Substitutions in a nanobody against a Rhodothermus 2OG-Fe(II) oxygenase

The target was a 2OG-Fe(II) oxygenase from Rhodothermus, or possibly one domain of it: MERARPIDRRRMASWIDPFIETLARQGWATTTEAFTPAQIQALYREAQELDRVGAFRPAAIGHGAEQTLRRDIRGDRIYWLDPEHPTPAQEVYWQVVDQLRRRLNETLFLSLHDAEAHLAIYPPGSFYRRHLDQHRGRALRLITLVLYLNPDWRPEDGGQLRIYPDPEAPDEGIDLLPEGGLLVGFRSDTIPHEVLPARRARYSLTGWLRRFDPLALLR

The starting binder was a nanobody (VHH): EVQLVESGGGVVQPGGSLRLSCAASGSTISNLVMYWYRQAAGIERELIATIYRDGGTDYVDSVKGRFTISRDNSENTMYLQMNSLRAEDTGLYYCAAWNPASGSNRLYWGQGTLVTVSS

Structure prediction before any mutation:
């Protein structure tokens, strides 16, 4: 009898097509099925290990030579992942993101070339003012993915991601609590969003699916 | 440079127990996040257990409740206690380590120790 293949990313794909259909219809989507609780806990503990050794840096706004620190705009500290040298927990993240990227290309013809991602920590009371993830200059980021890592998050802790999905009602936001295991996806160029302050430290893993940058060949 | 050497593999009957050891040199294990992986024939390596610097642990569902990862800082050695062994636990068992302070996510690997569960 032919042996069954080992754990196959195709079984994890069951959440992907509904997620993509929702993303295409409304510009944003959520799921709790992309990662197991154990995988979320591994990422959370890893973020804590990196924080304890001082690996996180204050996040800037802007891009390239125009990057600057503006704590009145964003207060998170970040740690960029290196996809060439992932830890075991990060390897799981890249596999899931790669499956999603490939399926997005097949179904929506987006020509997504790669992904970048960083861990983020928002200390208590910190925030990120309303913005779009796609800034002027090179518009490479097409899909934003935010994976929340926080155990036992309660509504009174705050820290919502507020998204503004309706351009006809630009002041009407939808609040999403940053509960561990929640994956939020949205179009980087059209969905304004902000991070509200929380009473406790707030952990996330934010990634972007990007199209090819032909100017990277000149560097 | 961290070196890891596994030992304690062998042949055991279903329902039996085995304890694997991973002796480290070149770094103090209290500075490391450490892992156990296993590899069955024809299958890619799978992570099965993690021990963090603060002593916290994570397990995959297939070993939870049966396997216990631990360490002894005075012996600079990590352990995997395997109880209630099943045929599907057969494979090569590797330890691995990551130093989060190094500025790199590179893992250090042992050479593996074979565990065979059979009647």
């Amino acid at each position: 009898m032919e042996r069954a293949r080992p754990i196959d990313r195709r079984r994890m794909a069951s959440w992907i097509d509904p997620f993509i259909e929702t993303l295409a219809r409304q510009g944003w989507a959520t799921t709790t099925e992309a990662f197991t609780p154990a995988q979320i806990q591994a990422l959370y503990r890893e973020a804590q290990e990196l924080d304890r050794v001082g690996a996180f840096r204050p996040a800037a706004i802007g891009h390239g030579a125009e990057q600057t620190l503006r704590r009145d705009i964003r207060g998170d500290r970040i740690y960029w992942l290196d996809p060439e040298h992932p830890t075991p927990a990060q390897e799981v993240y890249w596999q899931v993101v790669d499956q999603l990227r490939r399926r997005l290309n097949e179904t929506l013809f987006l020509s997504l070339h790669d992904a970048e991602a960083h861990l983020a920590i928002y200390p208590p009371g910190s925030f990120y003012r309303r913005h779009l993830d796609q800034h002027r200059g090179r518009a490479l980021r097409l899909i934003t993915l935010v994976l929340y890592l926080n155990p036992d998050w309660r509504p009174e802790d705050g820290g919502q991601l507020r998204i503004y999905p309706d351009p006809e009602a630009p002041d009407e936001g939808i609040d999403l609590l940053p509960e561990g295991g929640l994956l939020v996806g949205f179009r980087s160029d059209t969905i304004p969003h902000e991070v509200l302050p929380a009473r406790r430290a707030r952990y996330s893993l934010t990634g972007w699916l990007r199209r090819f940058d032909p100017l990277a060949l000149l560097r | 440079e961290v070196q890891l050497v596994e030992s304690g593999g062998g042949v055991v009957q279903p329902g039996g127990s085995l304890r694997l050891s991973c002796a480290a040199s070149g770094s103090t294990i209290s500075n490391l996040v450490m892992y156990w992986y296993r590899q069955a024939a024809g299958i890619e390596r799978e992570l099965i257990a993690t021990i963090y610097r603060d002593g916290g642990t994570d397990y995959v569902d297939s070993v939870k409740g049966r396997f216990t990862i631990s360490r002894d800082n005075s012996e600079n050695t990590m352990y995997l206690q395997m109880n209630s062994l099943r045929a599907e636990d057969t494979g090569l068992y590797y330890c691995a380590a990551w130093n989060p302070a190094s500025g790199s996510n590179r893992l250090y690997w042992g050479q593996g120790t074979l565990v065979t569960v059979s009647s």

The site combined a helical surface of the target, including Q41, A42, R45, E46, E49, L50, R52 and V53, with a patch formed by Y79, H85 to P88, and Q90. The binder's CDR2 faced the helical surface, while CDR1 and CDR3 reached both areas. Numbering is sequential along each chain and follows no antibody scheme.

Nothing here was measured; all structures and binding effects were computational predictions. Each variant was made from, and compared with, the best design so far, called the reference.

1. The first substitution was Y35→H in CDR1; relative to the starting design, predicted binding deteriorated sharply. The tyrosine had rested against target P88, which histidine hardly reached. Aromatic faces pair well with proline rings, and the smaller, more polar histidine probably covered this one poorly.

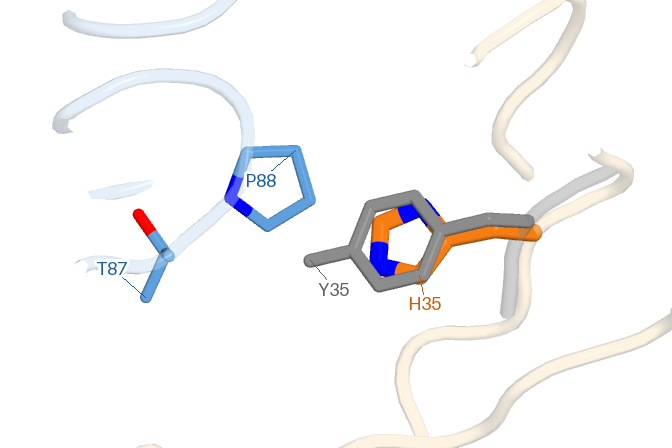
Y35→H beside target T87 and P88, with the old side chain gray, the new one orange and target residues blue. Only one of the repeated predictions is pictured each time, with dashes for its possible hydrogen bonds; the text goes by what most predictions agree on, which may be fewer bonds.

2. When P100→W was introduced in CDR3, much looser binding was predicted. Proline had sat against target E49 and V53, but the variant could not be placed reliably, so its contacts were unknown. Tryptophan may have been too bulky, or the loop may have needed proline's rigidity.

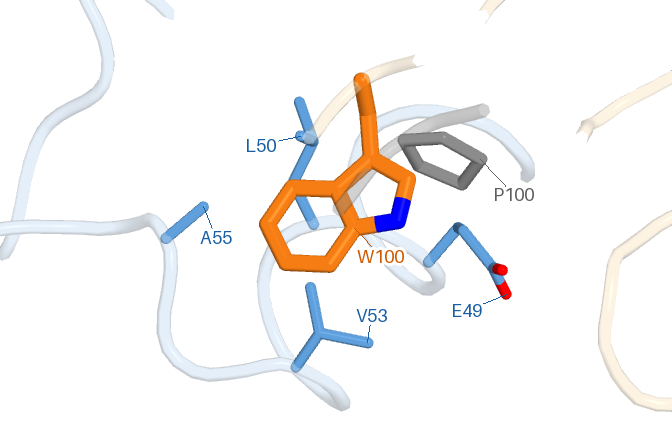
P100→W with target E49, L50, V53 and A55.

3. The Y35→V variant was predicted to associate far less readily than the reference. No dependable binding arrangement emerged. Short, branched valine presumably could not replace the tyrosine ring against target P88, in keeping with the histidine result.

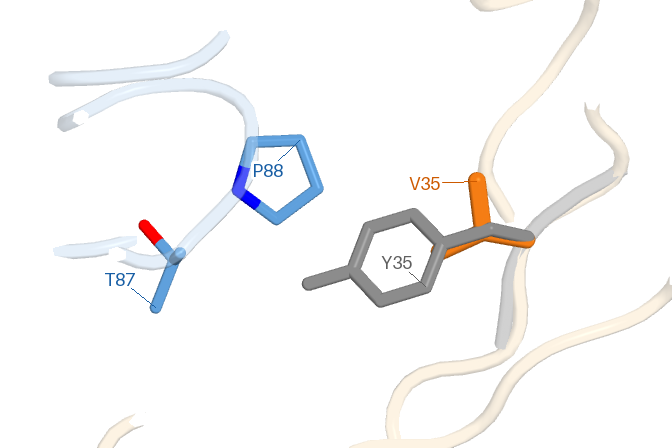
Y35→V laid onto the earlier design's pose, near target T87 and P88.

4. For predicted binding, D54→Q in CDR2 was beneficial. Aspartate had formed salt bridges with target R45 and R52, but also lay near the negative E49. Neutral glutamine leaned against R52, while target R45 gained a backbone hydrogen bond from binder T57 and contact with binder D58. Relief of repulsion, together with these new contacts, plausibly outweighed the lost bridges. This variant became the reference.

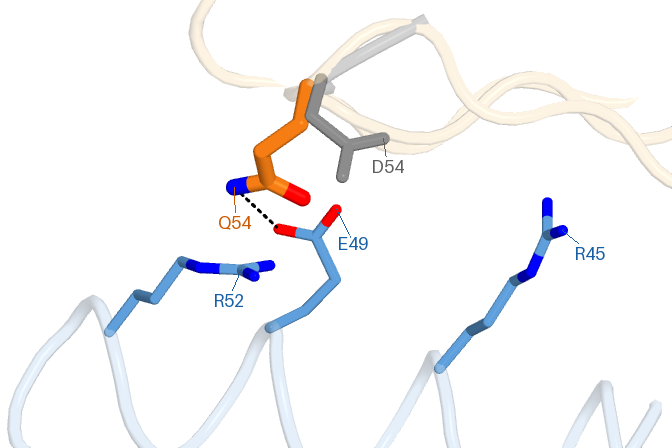
D54→Q among target R45, E49 and R52.

5. With Y52→R in CDR2, computed binding fell far below that of the reference. Tyrosine had lain across target R45 and E49; arginine kept only the R45 contact and brought positive charges together. Binder Q54 also lost its contact with target R52, and binder T57 and D58 lost hydrogen bonds to target R45 and Q41, respectively. Repulsion may have unsettled the whole loop.

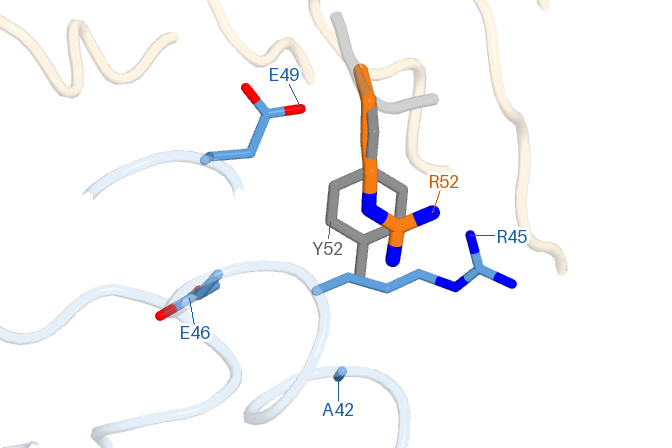
Y52→R with target A42, R45, E46 and E49.

6. Introducing P100→M gave much looser modelled binding. In this reference, proline only grazed target E49, L50 and V53. Methionine made fuller contact with E49 and L50, but binder V33 lost touch with target E49, as did binder A101 with target V53. As with tryptophan, this suggested that compact proline helped to position its neighbours.

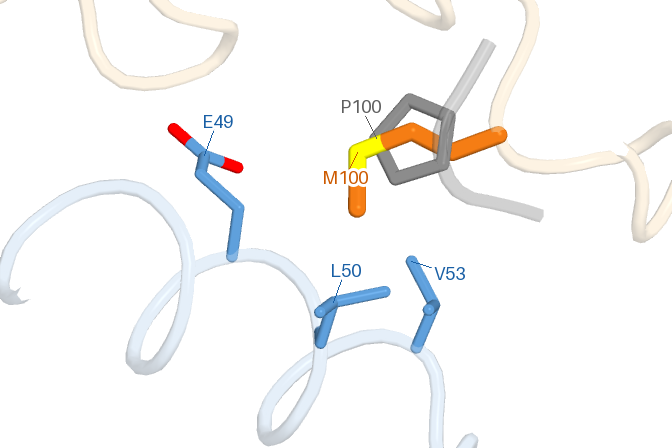
P100→M facing target E49, L50 and V53.

7. The variant carrying Y35→R and N105→F was predicted to associate far less readily, and its placement on the target was uncertain. It gave up the tyrosine on target P88 and a CDR3 asparagine that had hydrogen-bonded to target Y79, Q90 and the H85 backbone. A phenylalanine side chain cannot make such bonds, but other changes at position 35 had been costly alone, so the blame could not be divided.

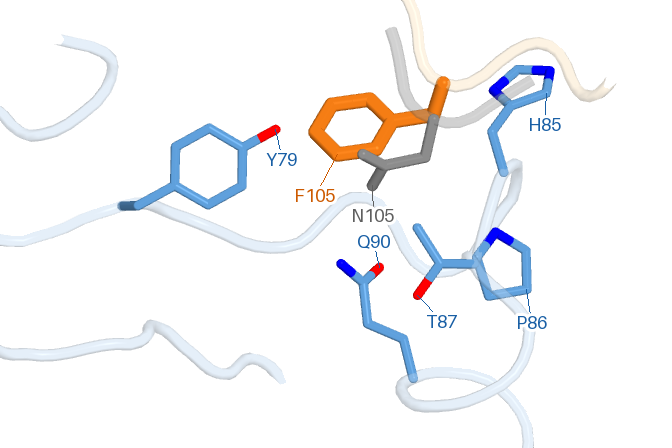
N105→F laid onto the earlier design's pose, with target Y79, H85, P86, T87 and Q90.

8. For computed binding, W98→V in CDR3 was very harmful. Tryptophan had touched target E46, L50 and T87, spanning both parts of the site. The variant yielded no trustworthy complex, probably because valine was too small to bridge that space.

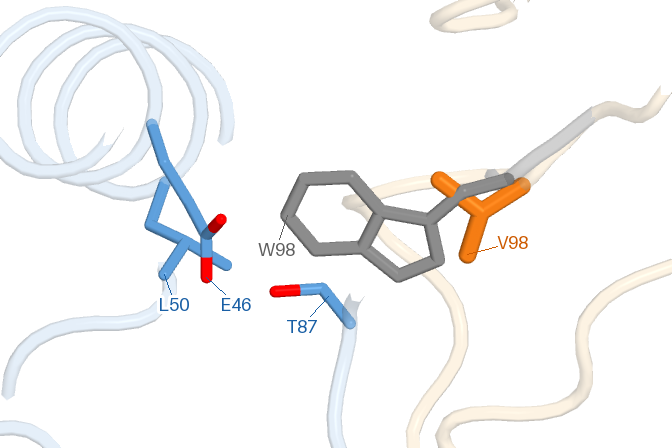
W98→V laid onto the earlier design's pose, near target E46, L50 and T87.

9. After D58→E in CDR2, predicted binding stayed about the same. Both acids hydrogen-bonded to target Q41 and lay against R45, forming a salt bridge with it. The longer glutamate also reached target A42, without evident benefit, and the reference kept D58.

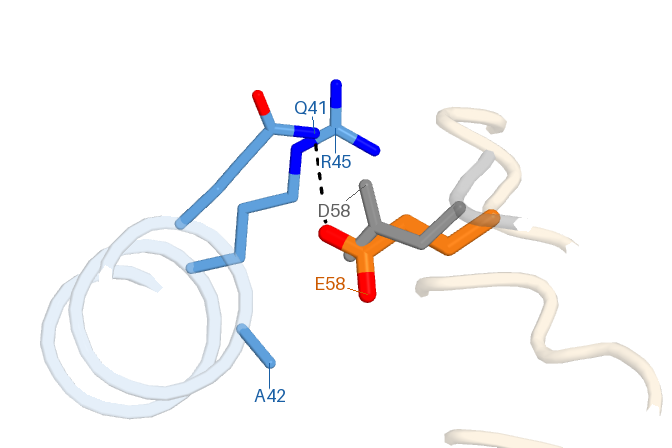
D58→E beside target Q41, A42 and R45.

10. When N31→D and G56→A were introduced together, tighter binding was predicted. Position 31, in CDR1, had no persistent target contact with either residue. In CDR2, glycine had only brushed target R45, whereas alanine settled against it, presumably through its added methyl group. Both substitutions entered the reference.

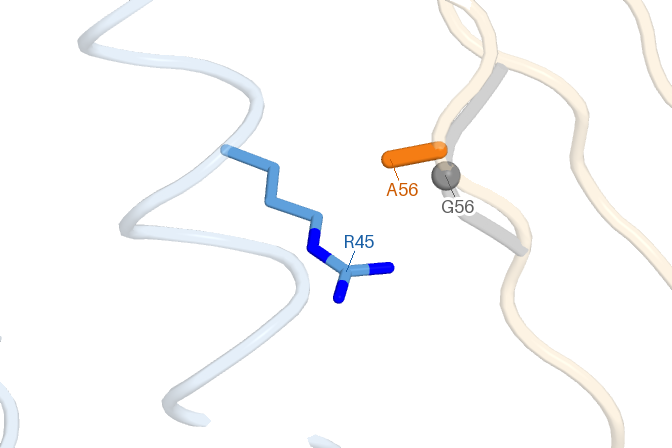
G56→A next to target R45.

11. The D31→N variant was expected to associate about as readily as the reference. Neither residue engaged the target consistently. Because this reversal left A56 in place, it pointed to the alanine as the source of the preceding gain. The reference retained D31.

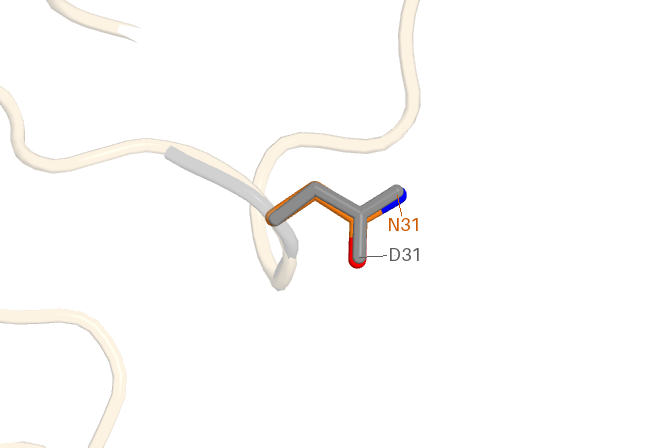
D31→N, with no target residue close enough to be drawn.

12. For predicted binding, the pair T57→Q and D58→Y was very harmful. Position 57 lost its backbone hydrogen bond to target R45. Tyrosine at 58 touched target Q41 and R45 and hydrogen-bonded to R45, but the aspartate's salt bridge and its bond to Q41 were gone. The larger side chains may have fitted poorly here, though neither was tested alone.

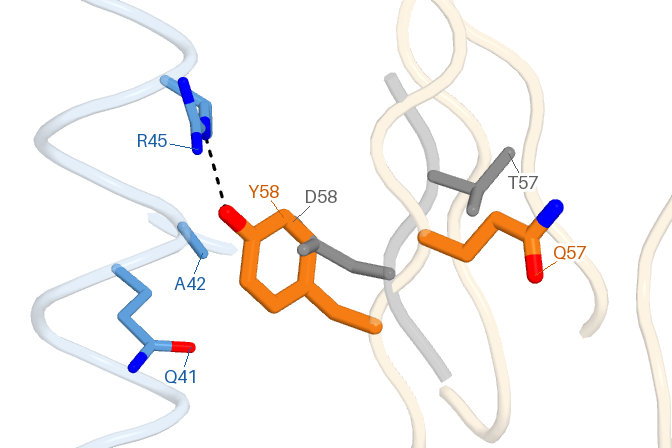
T57→Q and D58→Y with target Q41, A42 and R45.

13. Next came A56→Q with L107→V; relative to the reference, modelled binding deteriorated greatly. Position 56 still touched target R45, and position 107, in CDR3, still touched target P88. Binder framework residue L47 lost its contact with P88, but the contacts otherwise did little to explain so large a drop.

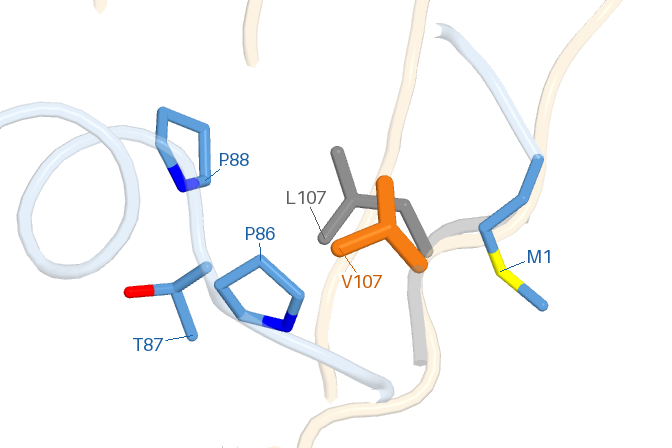
L107→V near target M1, P86, T87 and P88.

14. Introducing R53→S and D58→L in CDR2 produced tighter predicted binding. Serine gave up arginine's packing and salt bridge with target E49, kept the backbone hydrogen bond to it, and added hydrogen bonds to E49 and R52. Leucine exchanged aspartate's polar interactions for packing against target Q41 and A42. The binder shifted, losing the L47 contact with target P88 and the hydrogen bonds from T57 to target R45 and from N105 to target Y79. A hydroxyl, able to donate and accept, may have suited the adjacent opposite charges, and leucine the nonpolar A42, but their contributions were not separated. Both were carried forward.

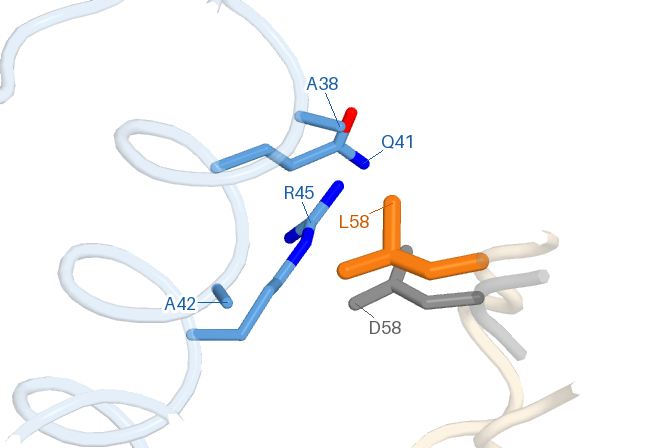
D58→L with target A38, Q41, A42 and R45.

15. The variant with S53→R and N105→T was predicted to associate less readily than the reference. Arginine recovered its salt bridge with target E49 at the expense of serine's hydrogen bonds to E49 and R52. Threonine, like asparagine, bonded to the target H85 backbone and touched T87, and binder R106 gained contact with H85. The contacts hinted at position 53 as the cause, without excluding 105.

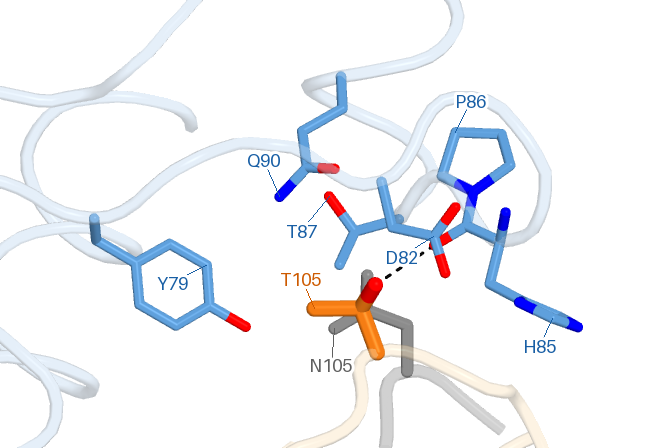
N105→T among target Y79, D82, H85, P86, T87 and Q90.

16. For computed binding, W98→Y together with P100→V was very harmful. Tyrosine kept the contact with target T87 but lost E46 and L50. Valine touched target E49, L50 and V53, while binder A101 lost V53. The binder shifted, its E44 forming a salt bridge with target R9 and its N105 meeting target H85. These gains apparently could not compensate for changes at positions that had each been sensitive alone.

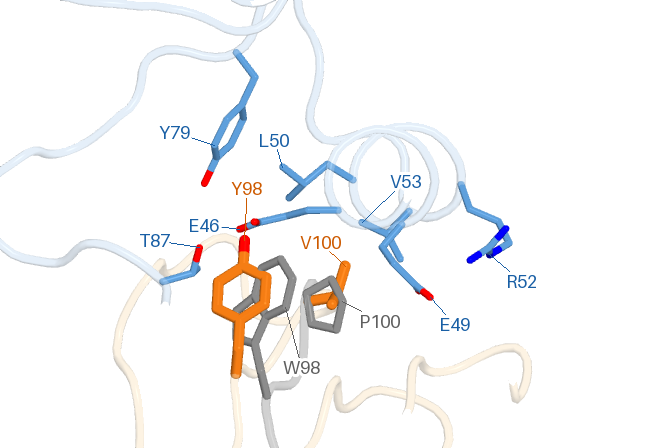
W98→Y and P100→V with target E46, E49, L50, R52, V53, Y79 and T87.

The best design overall was variant 14: EVQLVESGGGVVQPGGSLRLSCAASGSTISDLVMYWYRQAAGIERELIATIYSQGATLYVDSVKGRFTISRDNSENTMYLQMNSLRAEDTGLYYCAAWNPASGSNRLYWGQGTLVTVSS

It carried N31→D, R53→S, D54→Q, G56→A and D58→L, and was predicted to bind far better than the start, with a confidently modelled interface. In that final model, binder D31 made a backbone hydrogen bond to target R52, although its side chain had earlier seemed unimportant.

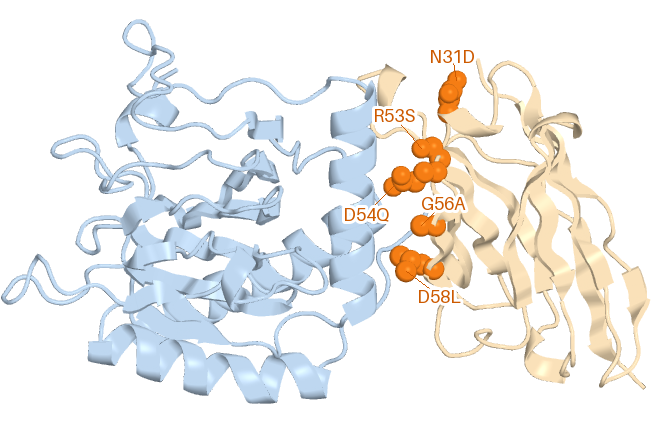
The whole final complex, with the target pale blue, the binder pale orange and side chains that differ from the start as orange spheres.

The predictions favored keeping a core of ring-bearing binder residues: Y35 on target P88, Y52 across target R45 and E49, W98 spanning target E46, L50 and T87, and compact P100 beside target E49 and V53. Binder V33, A101 and L107 supplied nonpolar contacts around them, and polar N105 bonded to the target H85 backbone. The gains came from CDR2, where uncharged side chains were favored despite the target's charged surface: glutamine at 54, alanine at 56, and serine at 53 paired with leucine at 58. The predictions disfavored shrinking the aromatics at 35 or 98, replacing P100, and putting a positive charge at 52 beside target R45, as well as the combinations Q57 with Y58 and Q56 with V107.